# Reshaping a minibinder against an LTXXQ motif protein

Our target is an LTXXQ motif family protein from an unclassified Flavobacterium, or possibly one domain of it.

Target sequence: MKNTHTLFLSIIALMFSAVTTAQEKKQLNDQQKTALVEQLKTDREKLALTEEQKGPFAEITKKYAEKMKEVNANTELSKLEKLKELKKLRMAKDEEIKVILTEDQFKIYEQIREDRKEKLRERRK

Starting binder: EEEEEEEELERLLQIVIDIYNGDPEAFGVSDDGDNEEVIDEDTDELVDMLFDRIMILLEILERREQ

Here is the predicted structure of the unmutated complex.
């Protein structure tokens, strides 16, 4: 009885610790996803796109996201070649976006990208 | 249909979070500490692509939920 009781309590304690740790990791992960989504929506709102700009902006973004997806999926490209192609696509996208946005809006668009880069660098410390 | 887009959204969000949490294997480069700045510069274009894809999915899902 005493040996069985001690083993039972040990098994319960192990199960309790594992569940608690997994639950905490999942909650943090969900919070990070929510914060990322809210950041992206806030960044879109900063652009203050007019109704006339929303369609063309979405079409250009969709076009280049599809092209970048195709580059990323291309197994014939090395990692370095993929990054070079993605850079070319981003530059081409920025040229098309520049035509649609005002100069002030394009500055905000560029600032959003620079803020993301700064955030990544801080997280890597 | 809708499940596929939500699953893709969750997958892309997780990739970005893994990059933010500094998973060295996600970058495929030796992580001796001296190379962290190079790794960060190489990931900027990948993260920009991921953010664009995430925003497209969010707009699709938001339009359907109005």
């Amino acid at each position: 009885m005493k040996n069985t009781h001690t083993l039972f309590l040990s098994i319960i304690a192990l199960m309790f610790s594992a569940v608690t740790t997994a639950q905490e990791k999942k909650q943090l992960n969900d919070q990070q996803k929510t914060a990322l989504v809210e950041q992206l929506k806030t960044d879109r709102e900063k652009l203050a796109l007019t109704e006339e700009q929303k369609g063309p902006f979405a079409e250009i973004t969709k076009k280049y996201a599809e092209k970048m997806k195709e580059v990323n999926a291309n197994t014939e490209l090395s990692k370095l070649e993929k990054l070079k192609e993605l850079k070319k696509l981003r530059m081409a996208k920025d040229e098309e976006i520049k035509v649609i946005l005002t100069e002030d809006q394009f500055k905000i668009y560029e600032q959003i990208r620079e803020d993301r880069k700064e955030k990544l660098r801080e997280r890597r410390k | 249909e809708e499940e596929e887009e939500e699953e893709e959204l969750e997958r892309l969000l997780q990739i970005v979070i893994d990059i933010y949490n500094g998973d060295p294997e996600a970058f495929g480069v030796s992580d001796d500490g001296d190379n962290e700045e190079v790794i960060d510069e190489d990931t900027d274009e990948l993260v920009d692509m991921l953010f664009d894809r995430i925003m497209i999915l969010l707009e699709i899902l938001e339009r359907r939920e109005q």

Nothing here has been tested at the bench: the structures and all changes in binding are a model's predictions.

## Helix 1 and the near end of helix 2

We begin with three binder mutations: Ile17 to Met, Glu36 to Tyr and Asp44 to Asn. Ile17 rests against the target's Gln32 and Lys33, Asp44 against its Lys117, and Glu36 has no regular partner. Predicted affinity falls. The model cannot place this variant reliably, and we cannot tell which mutation is responsible.

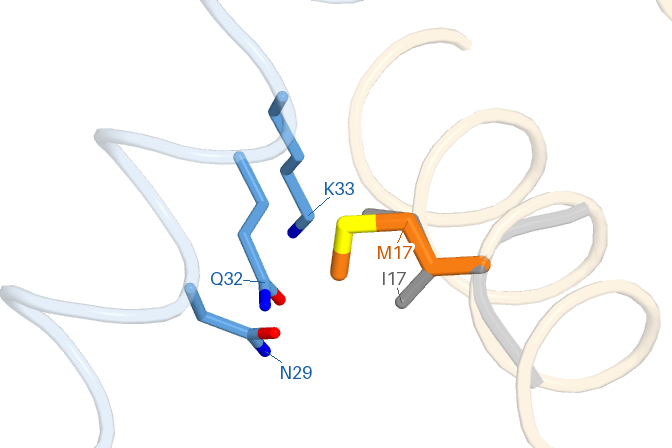
Ile17 to Met beside Asn29, Gln32 and Lys33, with the old side chain gray, the new one orange and target residues blue. In every panel, a dashed line is a polar contact in that particular model; the description keeps to bonds found in a majority of the models.

Still working from the starting binder, we take Ile19 to Leu and Ile39 to Val. The two isoleucines only graze the target, at Leu120 and Arg124 respectively. Predicted affinity holds steady. Leu19 brushes target Leu120 and Arg123, while Val39 has no lasting contact, so these modest swaps probably sit too far out to matter.

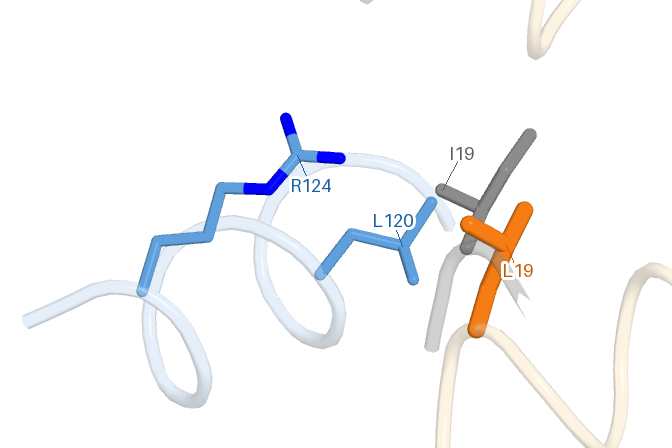
Ile19 to Leu, with target Leu120 and Arg124.

Now consider Gln14 to Leu with Glu37 to Leu. Gln14 hydrogen-bonds to the target's Asn29 and Lys33, whereas Glu37 has no consistent contact. The pair lowers predicted affinity and leaves the binding mode uncertain. A leucine side chain cannot make those hydrogen bonds, which is a plausible cause, though Glu37 changes too.

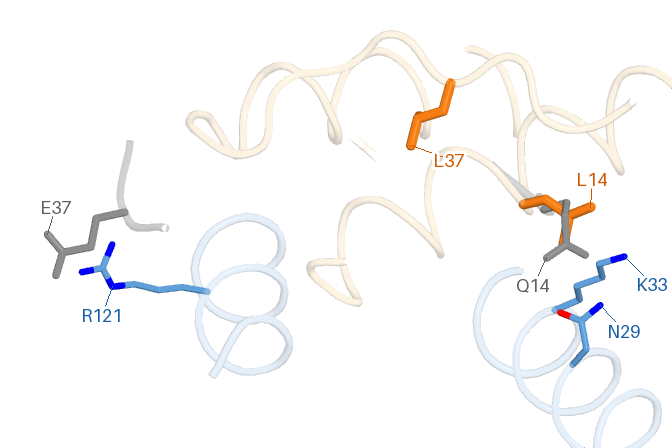
Gln14 to Leu and Glu37 to Leu, laid onto the earlier pose, with target Asn29, Lys33 and Arg121.

## Along helix 2

Binder Glu59 forms a salt bridge with target Arg44. What happens if we mutate Glu59 to Ile? Predicted affinity is essentially unchanged. The isoleucine only skims target Arg44 and Ala58, and binder Ile56 picks up a contact with Ala58. This salt bridge seems dispensable, and the starting binder remains the current lead.

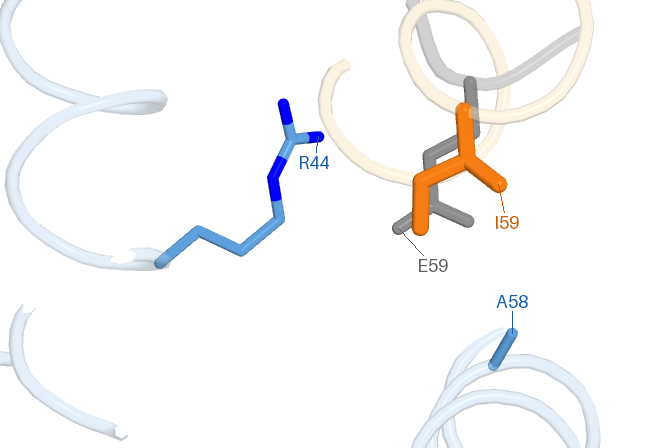
Glu59 to Ile, with target Arg44 and Ala58.

Next come Val29 to Leu, in the loop, and Asp44 to Phe. Val29 lightly touches target Lys79, and Asp44 lies against target Lys117. Predicted affinity rises, and both mutations enter the current lead. Leu29 has no steady partner, while Phe44 leans on Lys117. Lysine has a long hydrocarbon stem beneath its charge, which may suit an aromatic ring, although this variant does not separate the two mutations.

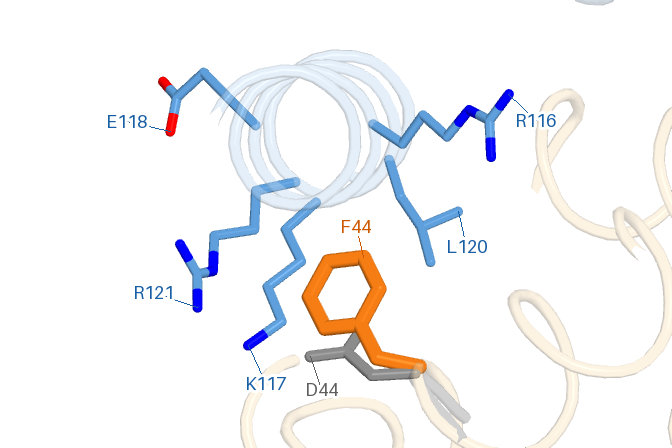
Asp44 to Phe, with target Arg116, Lys117, Glu118, Leu120 and Arg121.

On that background we try Leu46 to Ile, where the leucine makes no persistent contact with the target. Up goes predicted affinity, and we keep the mutation. Ile46 meets target Leu83, so branching closer to the backbone may give a better fit to this nonpolar spot.

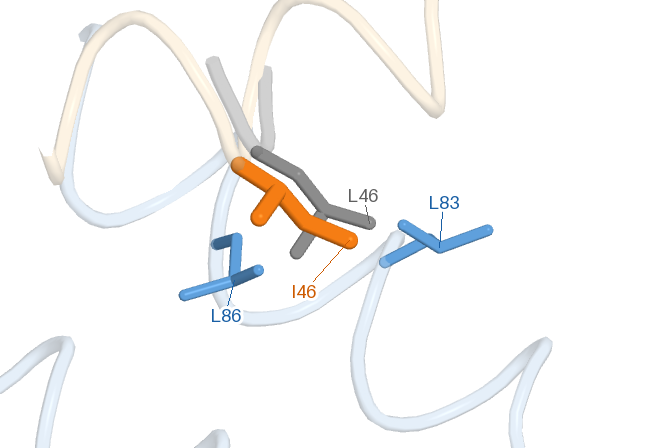
Leu46 to Ile, with target Leu83 and Leu86.

The following variant combines Asn21 to Leu, Glu37 to Asp and Phe44 to Gln. Asn21 hydrogen-bonds to target Gln32, and Glu37 has no fixed partner. In the current lead, Phe44 nestles among the target's Arg113, Arg116, Lys117 and Leu120. Predicted affinity falls steeply, and no dependable placement emerges. Losing the ring, the hydrogen bond or both could account for it.

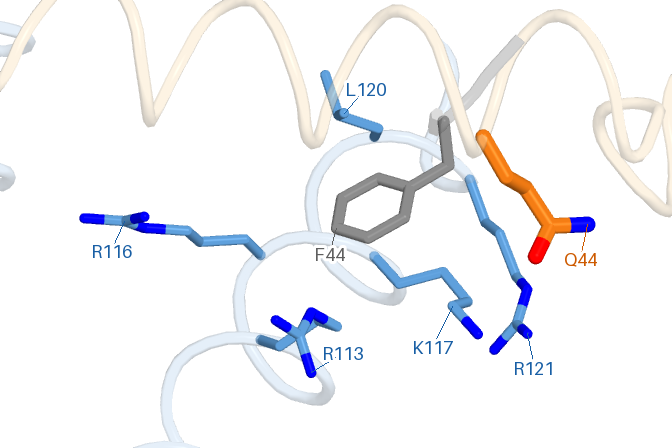
Phe44 to Gln, laid onto the earlier pose, with target Arg113, Arg116, Lys117, Leu120 and Arg121.

Near the binder's C-terminus, Glu62 to Leu replaces a residue that pairs with target Lys41. The result is a large fall in predicted affinity. Leu62 hardly reaches the lysine and cannot complement its charge. That is the likely cost, though the Ile59 variant also lost this bridge without a penalty, so it may not be the whole explanation.

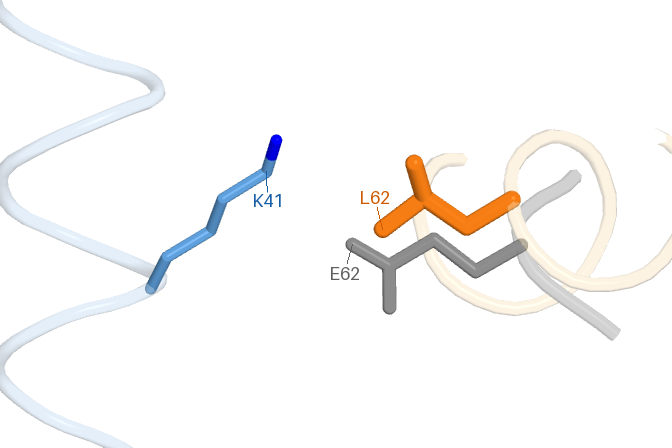
Glu62 to Leu, with target Lys41.

## The end of helix 1 and the face of helix 2

Asn21 to Gln lengthens the binder side chain that hydrogen-bonds to target Gln32. Predicted affinity falls. The bond survives, and binder Tyr20 gains others, but binder Phe44 loses touch with target Leu120 and binder Glu10 lies less closely against target Lys33. The extra length may nudge the interface, although these mixed changes give no clear answer.

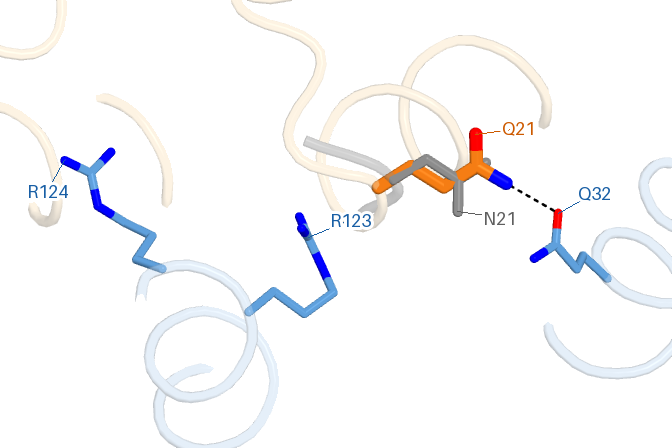
Asn21 to Gln, with target Gln32, Arg123 and Arg124.

Then we have Asp42 to Phe, at a binder position that sits against target Leu83. Here predicted affinity rises, giving us a new current lead. The binder shifts, and the ring settles among the target's Lys79, Lys82, Leu83 and Leu86. Leucines and lysine stems make a greasy patch, which probably suits phenylalanine better than a small, charged group.

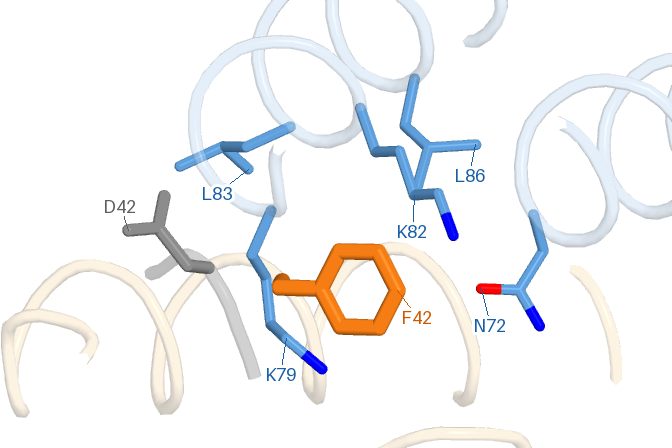
Asp42 to Phe, with target Asn72, Lys79, Lys82, Leu83 and Leu86.

In this lead, binder Glu59 forms salt bridges with both Arg44 and Lys54 of the target. With Glu59 to Lys, predicted affinity falls sharply, and the model finds no convincing arrangement. Since neutral isoleucine was tolerated earlier, the likely trouble is repulsion from placing a positive charge beside positive neighbors.

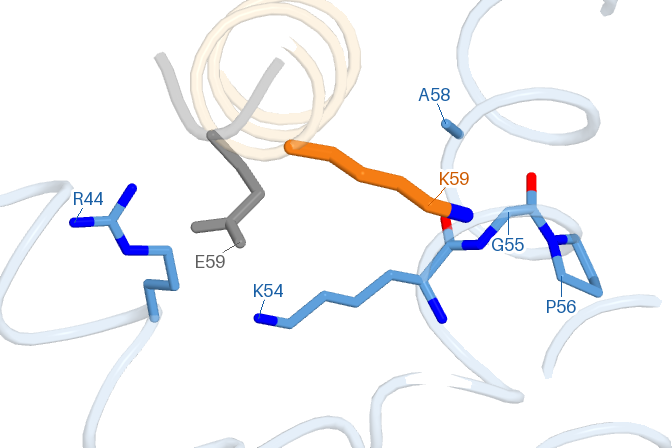
Glu59 to Lys, laid onto the earlier pose, with target Arg44, Lys54, Gly55, Pro56 and Ala58.

Midway along helix 2, we pair Leu50 to Phe with Asp52 to Tyr. Leu50 touches target Met68. Asp52 contacts target Thr61, bridges to Lys93 and Arg116, and hydrogen-bonds to Tyr109. Predicted affinity stays about level, so neither is kept. Phe50 spreads over the target's Ala65, Met68 and Lys69, while Tyr52 meets its Phe57, Tyr109 and Ile112 and hydrogen-bonds to its backbone. The added packing may simply offset the lost charge pairs.

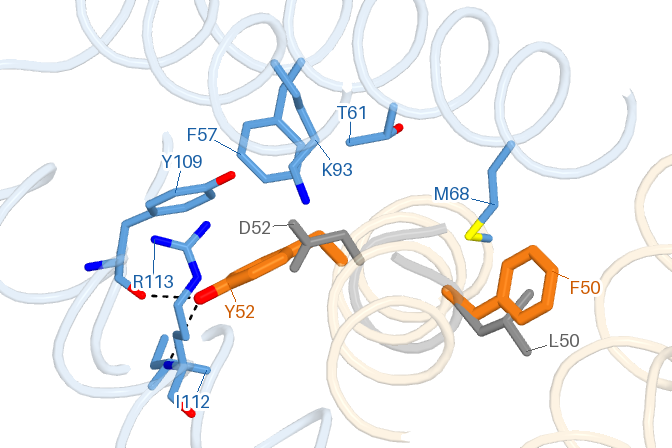
Leu50 to Phe and Asp52 to Tyr, with target Phe57, Thr61, Met68, Lys93, Tyr109, Ile112 and Arg113.

Val38 to Leu enlarges a binder side chain lying against target Lys79 and Leu80. Predicted affinity falls a long way. Leu38 touches target Leu80 and Leu83 instead, and binder Phe27 parts from target Met68 and Asn72. Perhaps the extra bulk unsettles the nearby packing, but the contacts do not explain so large a loss.

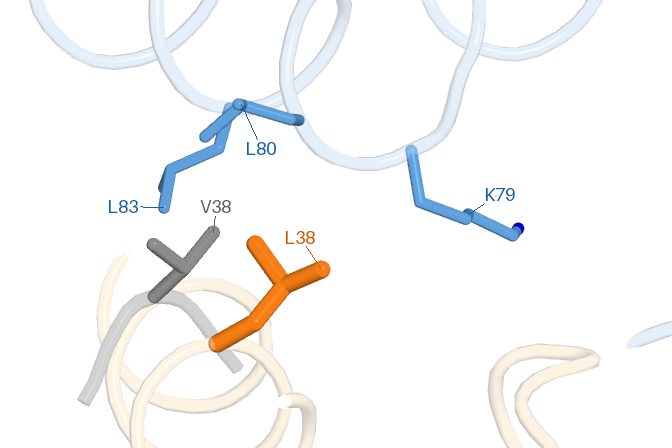
Val38 to Leu, with target Lys79, Leu80 and Leu83.

Phe44 to Tyr adds a hydroxyl to the binder ring that now contacts the target's Arg113, Lys117 and Leu120. Predicted affinity scarcely moves, and phenylalanine stays. Tyr44 lies against target Lys117, Leu120 and Arg121, suggesting that either ring can serve here.

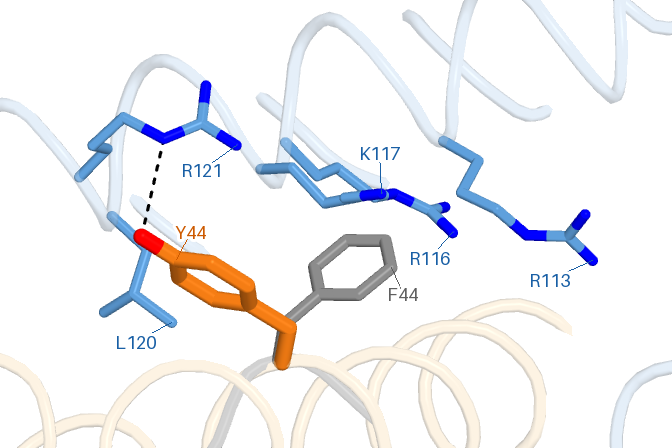
Phe44 to Tyr, with target Arg113, Arg116, Lys117, Leu120 and Arg121.

## Helix 1 and the core of helix 2

Gln14 to Asn shortens the binder residue that hydrogen-bonds to target Asn29 and Lys33. There is no appreciable change in predicted affinity, and we leave the lead alone. Asn14 keeps only the bond to Lys33, which may be enough.

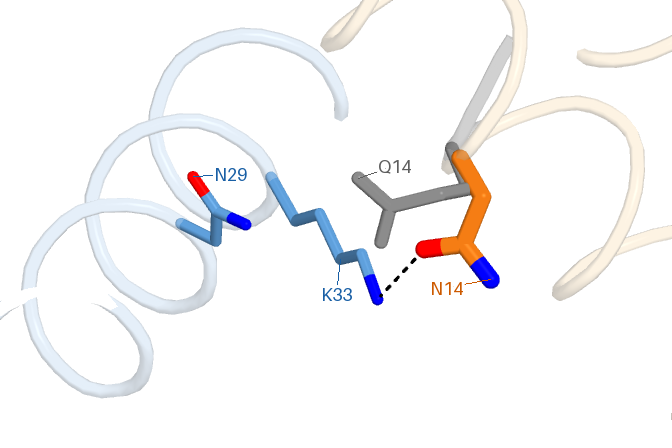
Gln14 to Asn, with target Asn29 and Lys33.

One turn along, Ile17 to Val trims the side chain resting on target Gln32 and Lys33. Predicted affinity is much the same, so isoleucine remains. Valine reaches both partners too, and the missing carbon apparently contributes little.

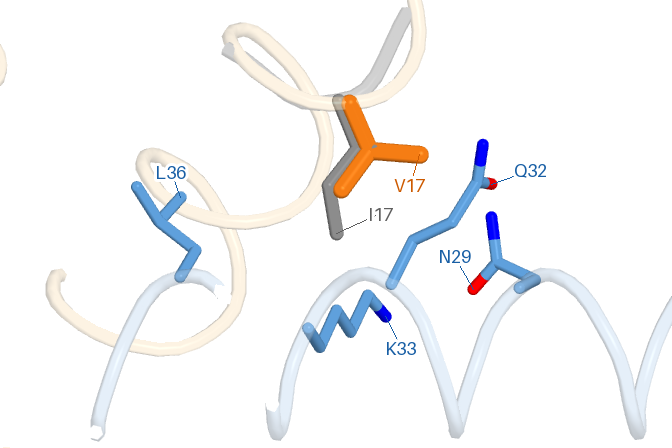
Ile17 to Val, with target Asn29, Gln32, Lys33 and Leu36.

In helix 2, we combine Phe44 to Met, Glu45 to His and Ile56 to Met. Phe44 occupies its site by target Lys117 and Leu120. Glu45 bridges to target Arg90 and touches Leu86 and Lys87, while Ile56 contacts target Phe57 and Ala58. Predicted affinity falls, and the binder docks differently. Met44 now meets target Phe57, His45 meets target Asp43, and Met56 meets target Leu120 and Arg124. The original residues may jointly help set the orientation.

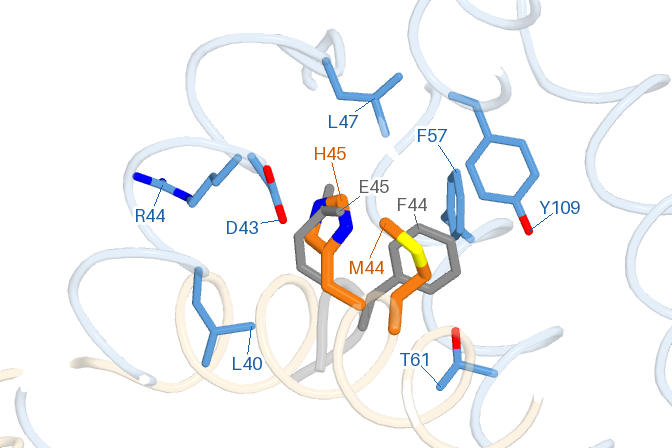
Phe44 to Met and Glu45 to His, with the old binder laid onto the new pose, near target Leu40, Asp43, Arg44, Leu47, Phe57, Thr61 and Tyr109.

Ile17 to Gln revisits the binder's contact with target Gln32 and Lys33. Predicted affinity falls heavily, and the model cannot settle on a placement. Given that valine works, this site probably prefers a compact, branched, nonpolar side chain to a flexible polar one.

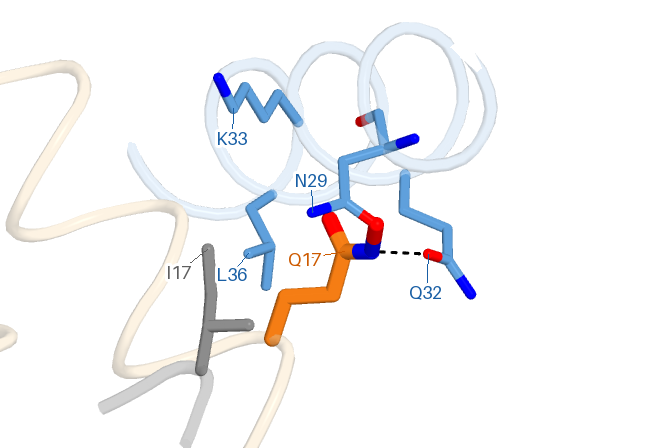
Ile17 to Gln, with target Asn29, Gln32, Lys33 and Leu36.

Another variant brings together Glu10 to Asp, Asp40 to Met and Phe51 to Ile. Glu10 pairs with target Lys33, Asp40 pairs with target Arg124, and Phe51 lies against the target's Leu36, Leu40 and Arg116. Predicted affinity rises, and all three are kept. Asp10 preserves its salt bridge, Ile51 retains target Leu40 and Arg116, and Met40 stretches across target Leu120, Arg121 and Arg124. That broader nonpolar contact could help, but no variant tests these mutations separately.

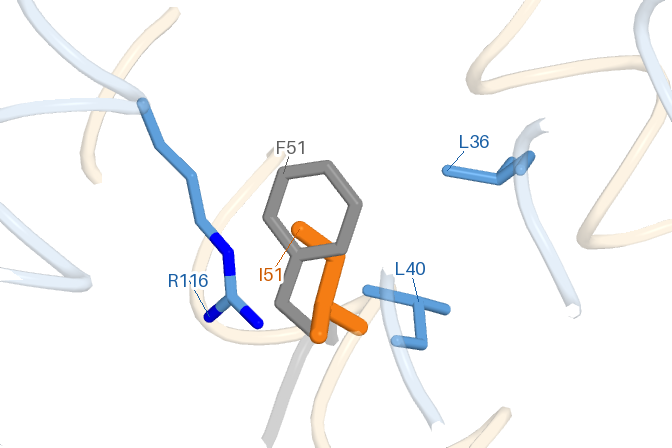
Phe51 to Ile, with target Leu36, Leu40 and Arg116.

## What this target wants

That variant is the best overall, with predicted affinity far above the start and a confidently modelled interface. It carries Glu10 to Asp, Val29 to Leu, Asp40 to Met, Asp42 to Phe, Asp44 to Phe, Leu46 to Ile and Phe51 to Ile.

Final binder: EEEEEEEELDRLLQIVIDIYNGDPEAFGLSDDGDNEEVIMEFTFEIVDMLIDRIMILLEILERREQ

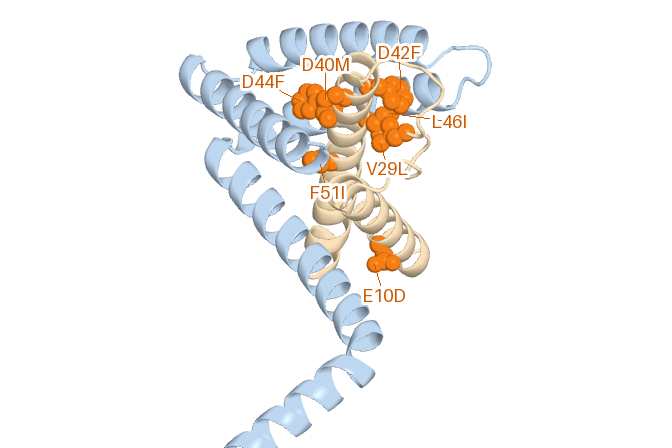
The final complex, with the target pale blue, the binder pale orange and side chains that differ from the start as orange spheres.

The target's surface is rich in lysine and arginine, yet the predictions favor nonpolar side chains where their stems lie beside leucines. The clearest case is binder Phe42, against target Lys79, Lys82, Leu83 and Leu86. Isoleucine at binder position 46 also has direct support, though its partner in the final model is target Asn72. An aromatic ring at 44 and methionine at 40 suit the region around target Leu120, with less certainty because each arrived with other mutations.

On binder helix 1, the predictions favor isoleucine or valine at 17 and asparagine at 21, and accept either glutamine or asparagine at 14. On helix 2, they favor keeping glutamate at 62, opposite target Lys41. Binder Glu45 and Asp52 also hold salt bridges, to target Arg90 and Lys93, but neither was changed alone.

The predictions argue against a positive charge at binder position 59, glutamine at 17 or 21, and leucine at 38 or 62. What they favor overall is nonpolar packing on the target's leucine patches, with acids kept at selected basic sites and little added bulk where a small side chain already fits.